# Designing a minibinder against a Copia-like retrotransposon protein

The target is a retrotransposon Copia-like N-terminal domain-containing protein from rosids.

Target sequence (possibly a single domain): MAPDNDAKPVDREKSSSTTDRDAYDSTDPYCIHHSDHPGMILASMPLTGDNYSTWSREVRISLSVKNKTGFIDGSIVKPSLTKKPIEYQRWQRCNDMILSWILNSLDPDLANSVIYAETAHEVWTDLKERFS

Starting binder: MNKKKKKETEDEKEEKKEKKREKLEKLFRAFAEYFKENLGDDPISKKDIKEFKKSFKKLEEKLLA

This is the structural model for those sequences.
């Protein structure tokens, strides 16, 4: 009796291809990688004002790697909660995650000034108008 | 003495802190729920969740200070 569970669907060969479990689809902006967490640092230094040009470039690059720039530039529009409730839920989770990352990359005074914003796009636009 | 003034200031500070705390908890809860639904609560996810909580508490302390 093979205790090694030959009842193995080959998939659980658990070979290196753990990507199946973490299937990161670079074309799906709602896809979140398991290593993402709210404390991640998107820029080398917090935004303090004078460093907006460098800070914004670094944040945009970090979000581009995660396929999330549409949440800050407005190209990913908040879906209708009533017509597309599932898509709204997915959008909202990504939005909240990005809000957490942006808040964590701001000087505390700035973070407090935008903490109640509902969307990452709002925060991004606000900071751009204040500092660019 | 303006005890009313002092009392209202303390109440306002506590309400602001509570509102911030509630906002941050919403962000954390939605994030944690996403990982439970999509990545499961595998051993890897458990460790990541613990680190998430620590990171989030750190952010909370910065903003509530």
């Amino acid at each position: 009796m093979a205790p090694d569970n030959d009842a193995k669907p080959v998939d659980r060969e658990k070979s290196s291809s753990t990507t199946d479990r973490d299937a990161y689809d670079s074309t799906d902006p709602y896809c979140i990688h398991h290593s993402d967490h709210p404390g991640m640092i998107l820029a080398s230094m917090p935004l303090t004002g004078d460093n907006y040009s460098t800070w914004s470039r670094e944040v945009r690059i970090s979000l581009s790697v995660k396929n999330k720039t549409g949440f800050i530039d407005g190209s990913i529009v908040k879906p209708s909660l009533t017509k597309k409730p599932i898509e709204y839920q997915r959008w909202q989770r990504c939005n909240d995650m990005i809000l957490s990352w942006i808040l964590n990359s701001l000087d505390p005074d700035l973070a407090n000034s935008v903490i109640y914003a509902e969307t990452a796009h709002e925060v991004w636009t606000d900071l751009k108008e204040r500092f660019s | 003495m303006n005890k009313k003034k002092k009392k209202e200031t303390e109440d306002e500070k506590e309400e602001k802190k509570e509102k911030k705390r509630e906002k941050l908890e919403k962000l954390f809860r939605a994030f944690a729920e996403y990982f439970k639904e999509n990545l499961g609560d595998d051993p890897i996810s458990k460790k990541d969740i613990k680190e998430f909580k620590k990171s989030f508490k750190k952010l909370e302390e910065k903003l509530l200070a």

Every structure and outcome here comes from prediction, not from measurement.

## 1. K20R, L24I, K62R

The mutant K20R/L24I/K62R ranks far lower than the starting design, which remains the incumbent, the best design so far. Originally, Lys20 and Leu24 in the binder's first helix rest against target Ile115, and Lys20 hydrogen-bonds to target Asn112. Lys62, in the binder's second helix, grazes target Pro108. Although the substitutions are chemically conservative, the mutant cannot be placed reliably on the target, so contacts cannot explain the drop.

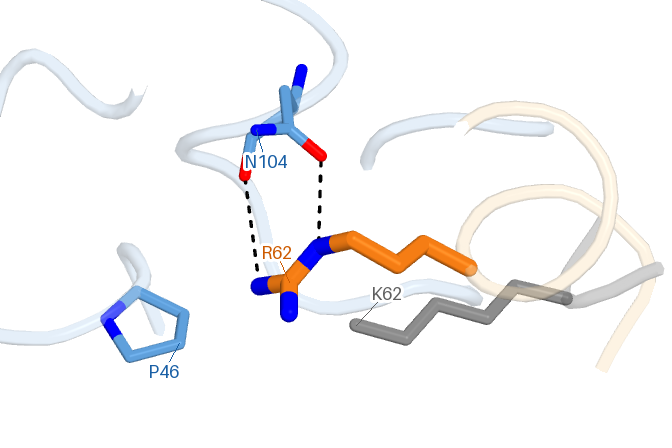
K62R beside target Pro46 and Asn104, with the old side chain gray, the new one orange and target residues blue. Only one of the repeated predictions is pictured each time, with dashes for its possible hydrogen bonds; the text goes by what most predictions agree on, which may be fewer bonds.

## 2. K23R, A30S, F35Y

Together, K23R, A30S and F35Y are predicted to stabilize the complex, and all three are carried forward. Binder Arg23 keeps lysine's hydrogen bond to the target's Ala117 backbone and adds one to the Ile115 backbone, along with packing on Tyr116 and a salt bridge to Glu118. Arginine's broad guanidinium group suits such a cluster of acceptors. The new hydroxyls also find partners: binder Ser30 hydrogen-bonds to target Asp96, and binder Tyr35 to the backbone of target Asp36. Any of these could contribute to the gain.

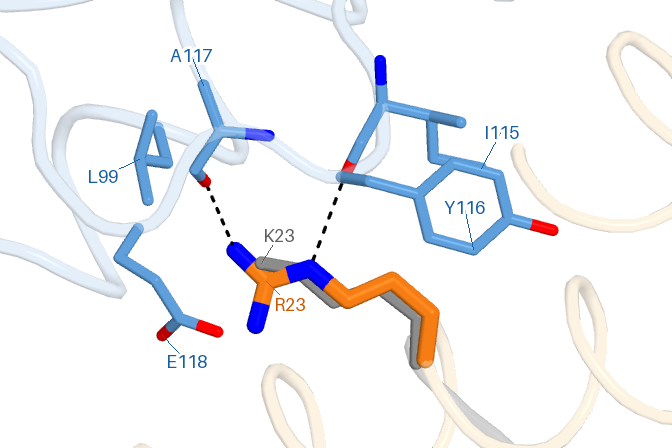
K23R with target Ile115, Tyr116, Ala117 and Glu118.

## 3. Y35F, D42E, K62Q

With Y35F, D42E and K62Q, the design ranks lower, and the incumbent stays. Binder Phe35 lacks the hydroxyl that reached target Asp36. Binder Gln62 still lies against target Pro108 but gives up lysine's hydrogen bonds to the target backbone at Asn104 and Leu106. Binder position 42, in a loop, makes little contact either way, so the lost backbone bonds are the likelier cost.

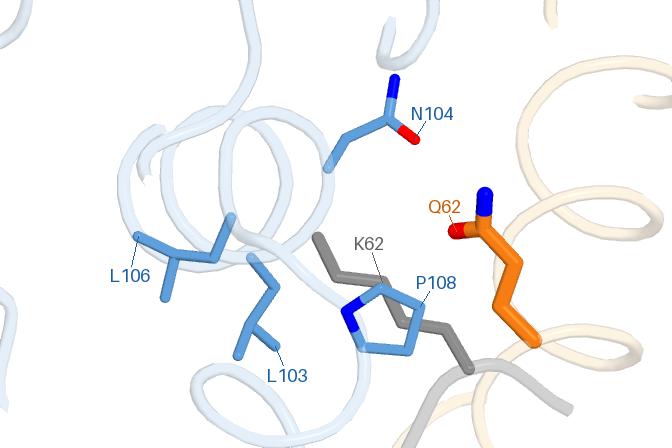
K62Q near target Leu103, Asn104, Leu106 and Pro108.

## 4. F31V, Y34G, L39F

The combination F31V/Y34G/L39F ranks far higher and becomes the incumbent. Where binder Leu39 had no consistent partner, Phe39 lies across target Ile32, His33 and His34, a loop offering good surfaces for an aromatic ring. Binder Val31 nestles against target Pro38, Asp96 and Met97, while binder Phe56 takes over Phe31's contact with target Ser100.

Binder Gly34 surrenders tyrosine's hold on target Ile32 and only brushes target Arg93, and binder Tyr35 loses its hydrogen bond. Smaller residues at 31 and 34 may let the helix settle with Phe39 against the loop, but their separate effects are unknown.

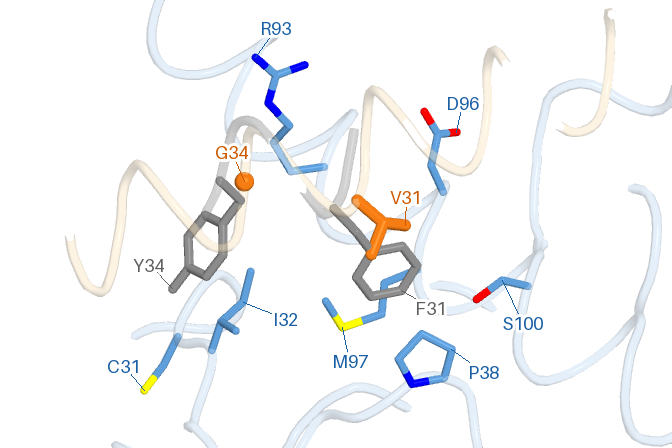
F31V and Y34G among target Ile32, Pro38, Arg93, Asp96, Met97 and Ser100.

## 5. M1S, K20N, F39L

Introducing M1S, K20N and F39L is predicted to destabilize the complex greatly, so none is kept. Binder Leu39 reaches only His34 of the target stretch that phenylalanine covered. Binder Asn20 still contacts target Asn112, Ile115 and Tyr116, and binder position 1 stays off the interface. Losing the ring is a plausible cause, especially as binder Phe52 also releases target His37 and binder Phe56 releases target Ser100.

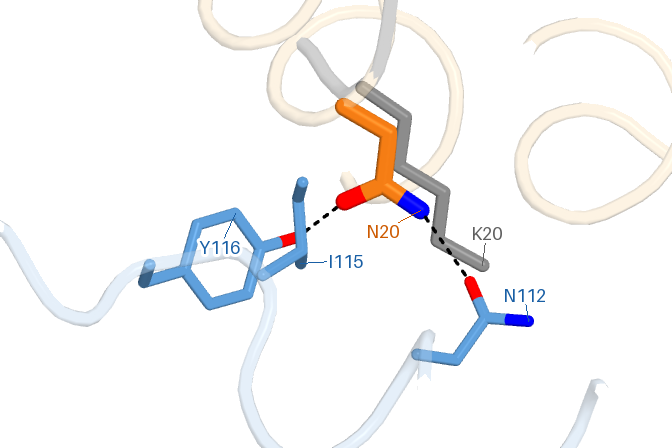
K20N with target Asn112, Ile115 and Tyr116.

## 6. K5N, K20N, S45L

The mutant carrying K5N, K20N and S45L ranks lower than the incumbent and is set aside. This time the shorter Asn20 of the binder misses target Asn112. Binder Leu45 and Asp48 gain contacts with target His34, but further along the second helix, Phe56, Leu59 and Leu63 each lose some packing. Binder position 5 touches nothing consistently. Gains at one end of the helix apparently do not repay the losses elsewhere.

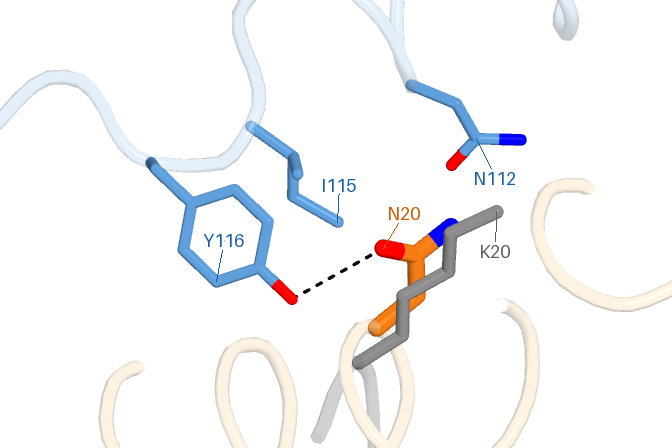
K20N beside target Asn112, Ile115 and Tyr116.

## 7. K7E, K20N, F56M

A less stable complex is predicted for K7E/K20N/F56M, leaving the incumbent in place. Binder Asn20 again lacks the bond to target Asn112. The flexible Met56 of the binder keeps target Pro38 but not Ser100, both of which phenylalanine's ring spanned. Binder Leu59 and Leu63 also lose packing, which may outweigh new hydrogen bonds to target His34 and His37. Binder position 7 remains outside the interface.

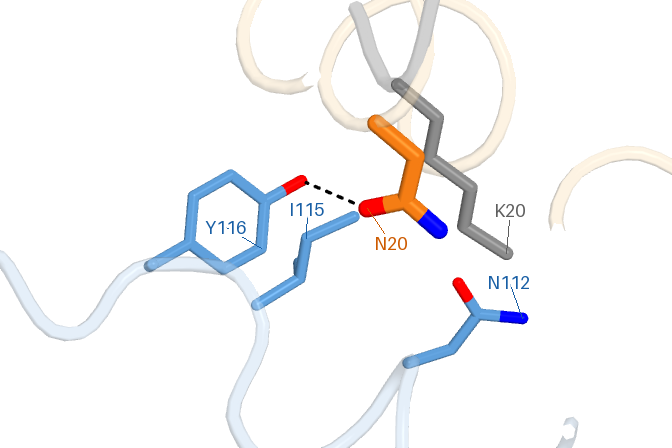
K20N and the neighboring target residues Asn112, Ile115 and Tyr116.

## 8. K5N, K20N, E60L

K5N, K20N and E60L together rank far lower and are discarded. Neither position 5 nor 60 of the binder engages the target steadily, before or after. Target Asn112 loses its contacts with binder residues 20 and 63, and binder Leu59 replaces Phe56 against target Ser100. The recurring K20N is a suspect, but it is never tested alone, and the contacts do not explain why this drop exceeds that of mutant 6.

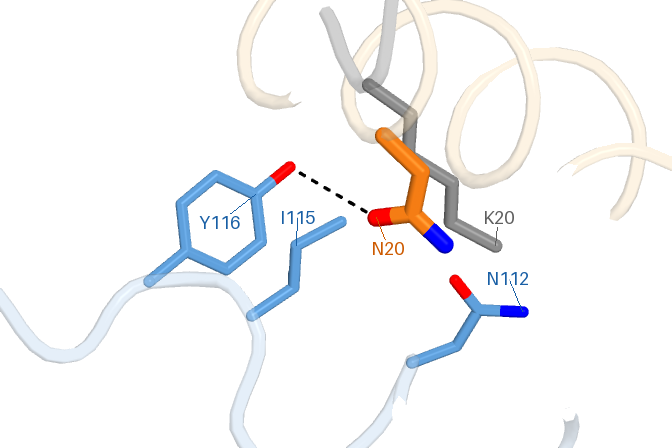
K20N near target Asn112, Ile115 and Tyr116.

## 9. K16F, V31L, E33Y

The substitutions K16F, V31L and E33Y are predicted to destabilize the complex strongly, and the incumbent holds. Binder Leu31 keeps target Asp96 and Met97 but loses Pro38, suggesting that compact valine fits better here. Neither new ring finds a firm partner: binder Phe16 merely skims target Tyr116, as lysine did, and binder Tyr33 loses glutamate's faint contact with target Arg93. The salt bridge from binder Glu37 to that arginine also disappears.

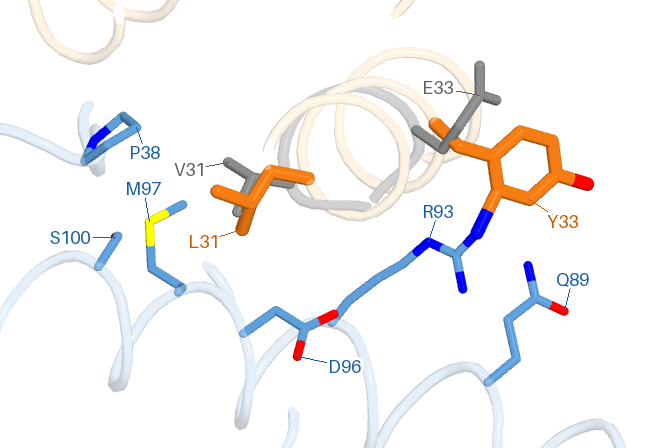
V31L and E33Y with target Pro38, Gln89, Arg93, Asp96 and Met97.

## 10. R23I, F39I, L63I

Placing isoleucine at three sites, as R23I, F39I and L63I, gives a mutant that ranks far below the incumbent. Binder Ile23 preserves packing, but its side chain cannot hydrogen-bond to the target backbone at Ile115 and Ala117. Binder Ile39 retains target His34 while losing Ile32 and His33, and binder Ile63 no longer packs against target Asn112. Hydrophobic character alone seems a poor replacement for polar groups and shape.

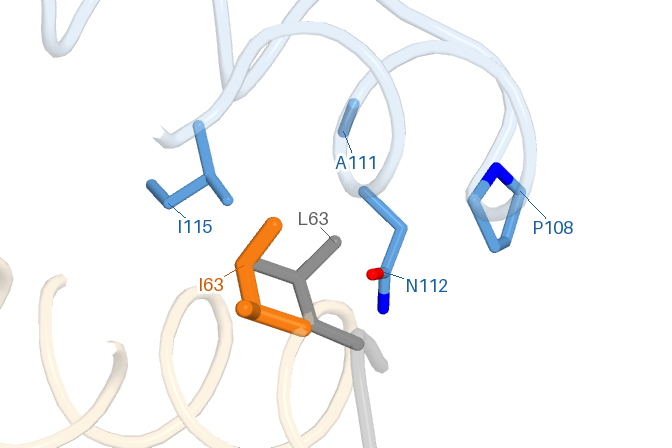
L63I beside target Pro108, Ala111, Asn112 and Ile115.

## 11. K19H, L27W, K62W

The mutant K19H/L27W/K62W ranks far lower and is dropped. In the incumbent, binder Lys19 grazes target Tyr116, binder Leu27 rests on target Asp96, and binder Lys62 bonds to the backbone of target Leu106. Two bulky tryptophans might crowd the interface, but no dependable arrangement of the complex emerges to support that inference.

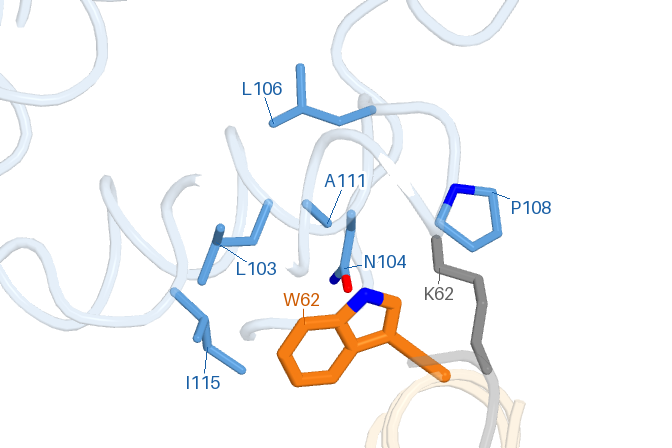
K62W among target Leu103, Asn104, Leu106, Pro108 and Ala111.

## 12. K20Q, D48F, K62S

For K20Q, D48F and K62S, the prediction is a much less stable complex, so the incumbent remains. Binder Gln20 leans on target Tyr116 but loses lysine's hydrogen bonds and its contact with target Ile115. The short Ser62 of the binder no longer reaches the backbone of target Leu106. Binder Phe48 packs against target His34 and His37, which aspartate hardly touched, but this apparently cannot offset the losses.

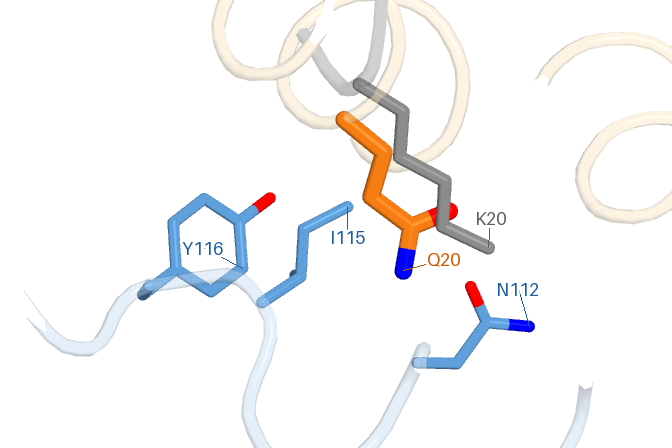
K20Q with target Asn112, Ile115 and Tyr116.

## 13. R23L, F52I, L63P

Combining R23L, F52I and L63P sends the design far down the ranking, and nothing is retained. Its placement on the target is uncertain, so only chemical inference is available. Binder Leu23 cannot supply arginine's hydrogen bonds, and binder Ile52 lacks the ring that lay on target His37 and Pro38. Proline at 63 may distort the binder helix where leucine met target Ala111, Asn112 and Ile115.

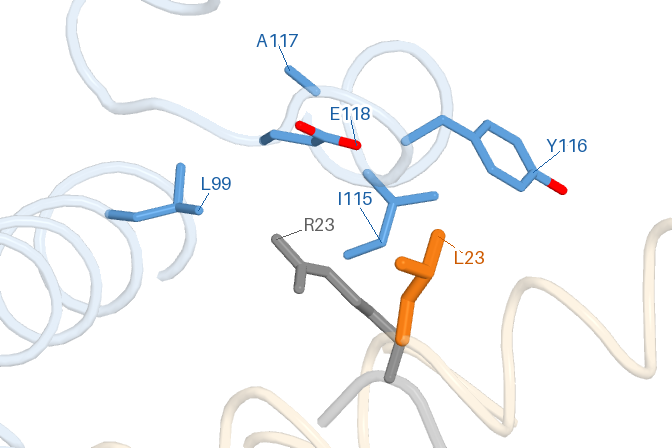
R23L near target Ile115, Tyr116, Ala117 and Glu118.

## 14. K20A, L27V, L59E

K20A, L27V and L59E are predicted to destabilize the complex severely, leaving the incumbent unchanged. No trustworthy binding geometry is found. Binder Ala20 lacks the side chain that reached target Asn112, and binder Val27 may fall short of target Asp96. Binder Glu59 puts a charge where leucine packed against target Leu103 and Asn104, which could be costly to bury.

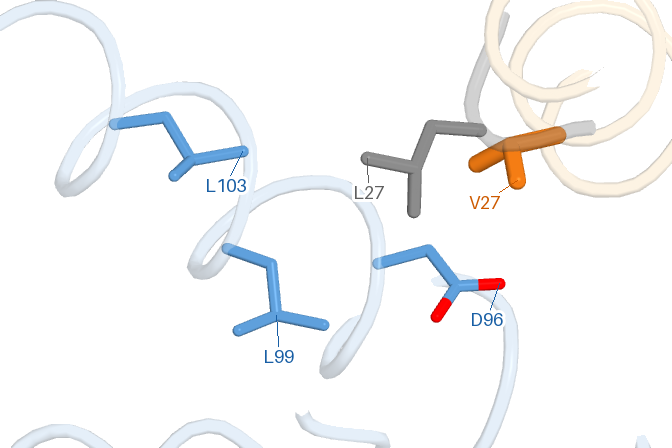
L27V, laid onto the earlier design's pose, with target Asp96, Leu99 and Leu103.

## 15. L27F, E33L, G34K

Against the incumbent, L27F/E33L/G34K ranks far lower. Binder Phe27 adds bulk where leucine met target Asp96. Binder positions 33 and 34 previously brushed target Arg93, so removing an acid and adding a lysine there could create repulsion. Both explanations are tentative, because the mutant has no reliable modelled position on the target.

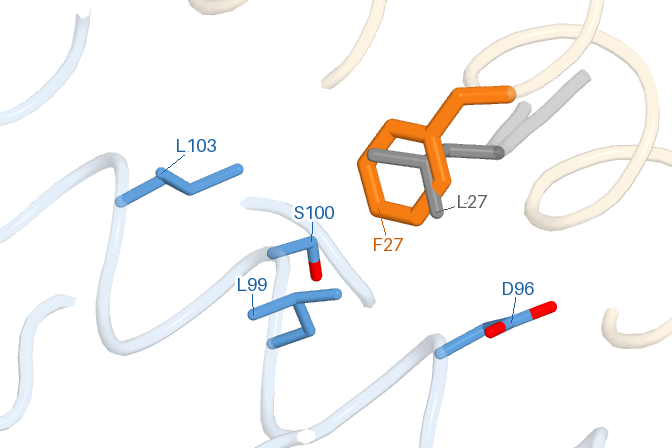
L27F beside target Asp96, Leu99, Ser100 and Leu103.

## 16. F39A, D48F, K62P

With F39A, D48F and K62P, the complex is predicted to be far less stable, and the mutant is rejected. Binder Ala39 loses all of phenylalanine's steady contacts. Binder Pro62 still touches target Pro108 but forfeits the bond to target Leu106 and may strain its own helix. As in mutant 12, binder Phe48 gains packing on target His34 and His37 without rescuing the design.

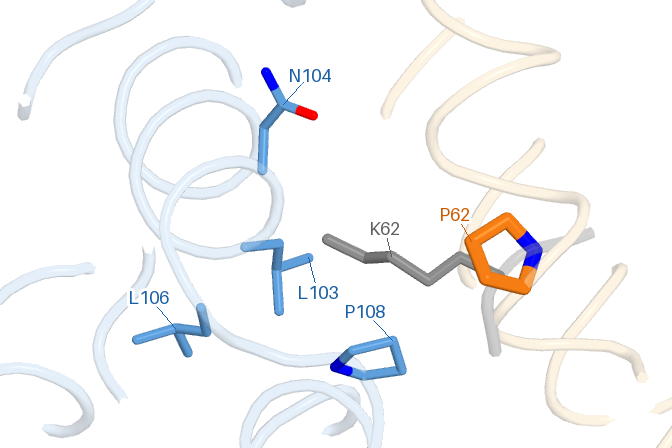
K62P with target Leu103, Asn104, Leu106 and Pro108.

## The best design

Mutant 4 is the best overall and ranks far higher than the start, with a confidently predicted interface. It carries K23R, A30S and F35Y from mutant 2, plus F31V, Y34G and L39F.

Final binder: MNKKKKKETEDEKEEKKEKKRERLEKLFRSVAEGYKENFGDDPISKKDIKEFKKSFKKLEEKLLA

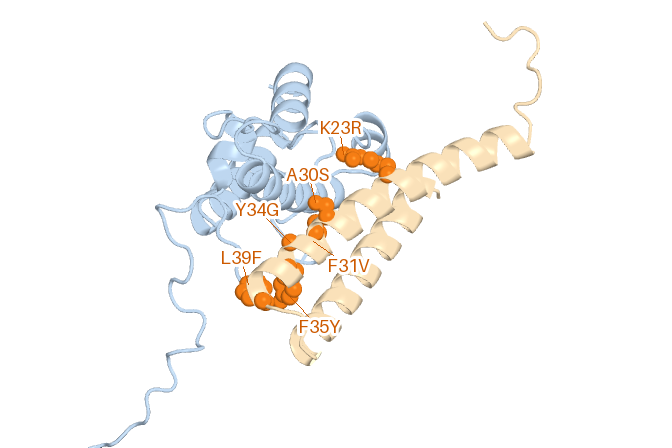
The final complex, with the target pale blue, the binder pale orange and side chains that differ from the start as orange spheres.

## What this target wants from a binder

The predictions favor long hydrogen-bond donors facing the target's exposed polar groups. Binder Arg23 meets the target backbone at Ile115 and Ala117, binder Lys62 meets it at Leu106, and binder Lys20 reaches target Asn112. Along the first helix, binder Ser30 bonds to target Asp96, and binder Glu37 pairs with target Gln89 and Arg93.

Against the target's histidine-rich loop, from Ile32 to Pro38, they favor aromatic rings: binder Phe39, accompanied by Tyr35, Phe52 and Phe56. Nearby, small residues appear to suit binder positions 31 and 34. Binder leucines 24, 27, 59 and 63 complete the packing on target Ile115, Asp96, Leu103 and Ala111, respectively.

The predictions disfavor mutants that replace binder Lys20, Arg23 or Lys62, remove the ring at 39, resize Leu27, or put a charge at 59 or proline at 62 or 63. Extra hydrophobic contacts from binder positions 45 and 48 do not make up for accompanying losses. Because every mutant carries several substitutions, these preferences are inferred from combinations and are not established for any single position.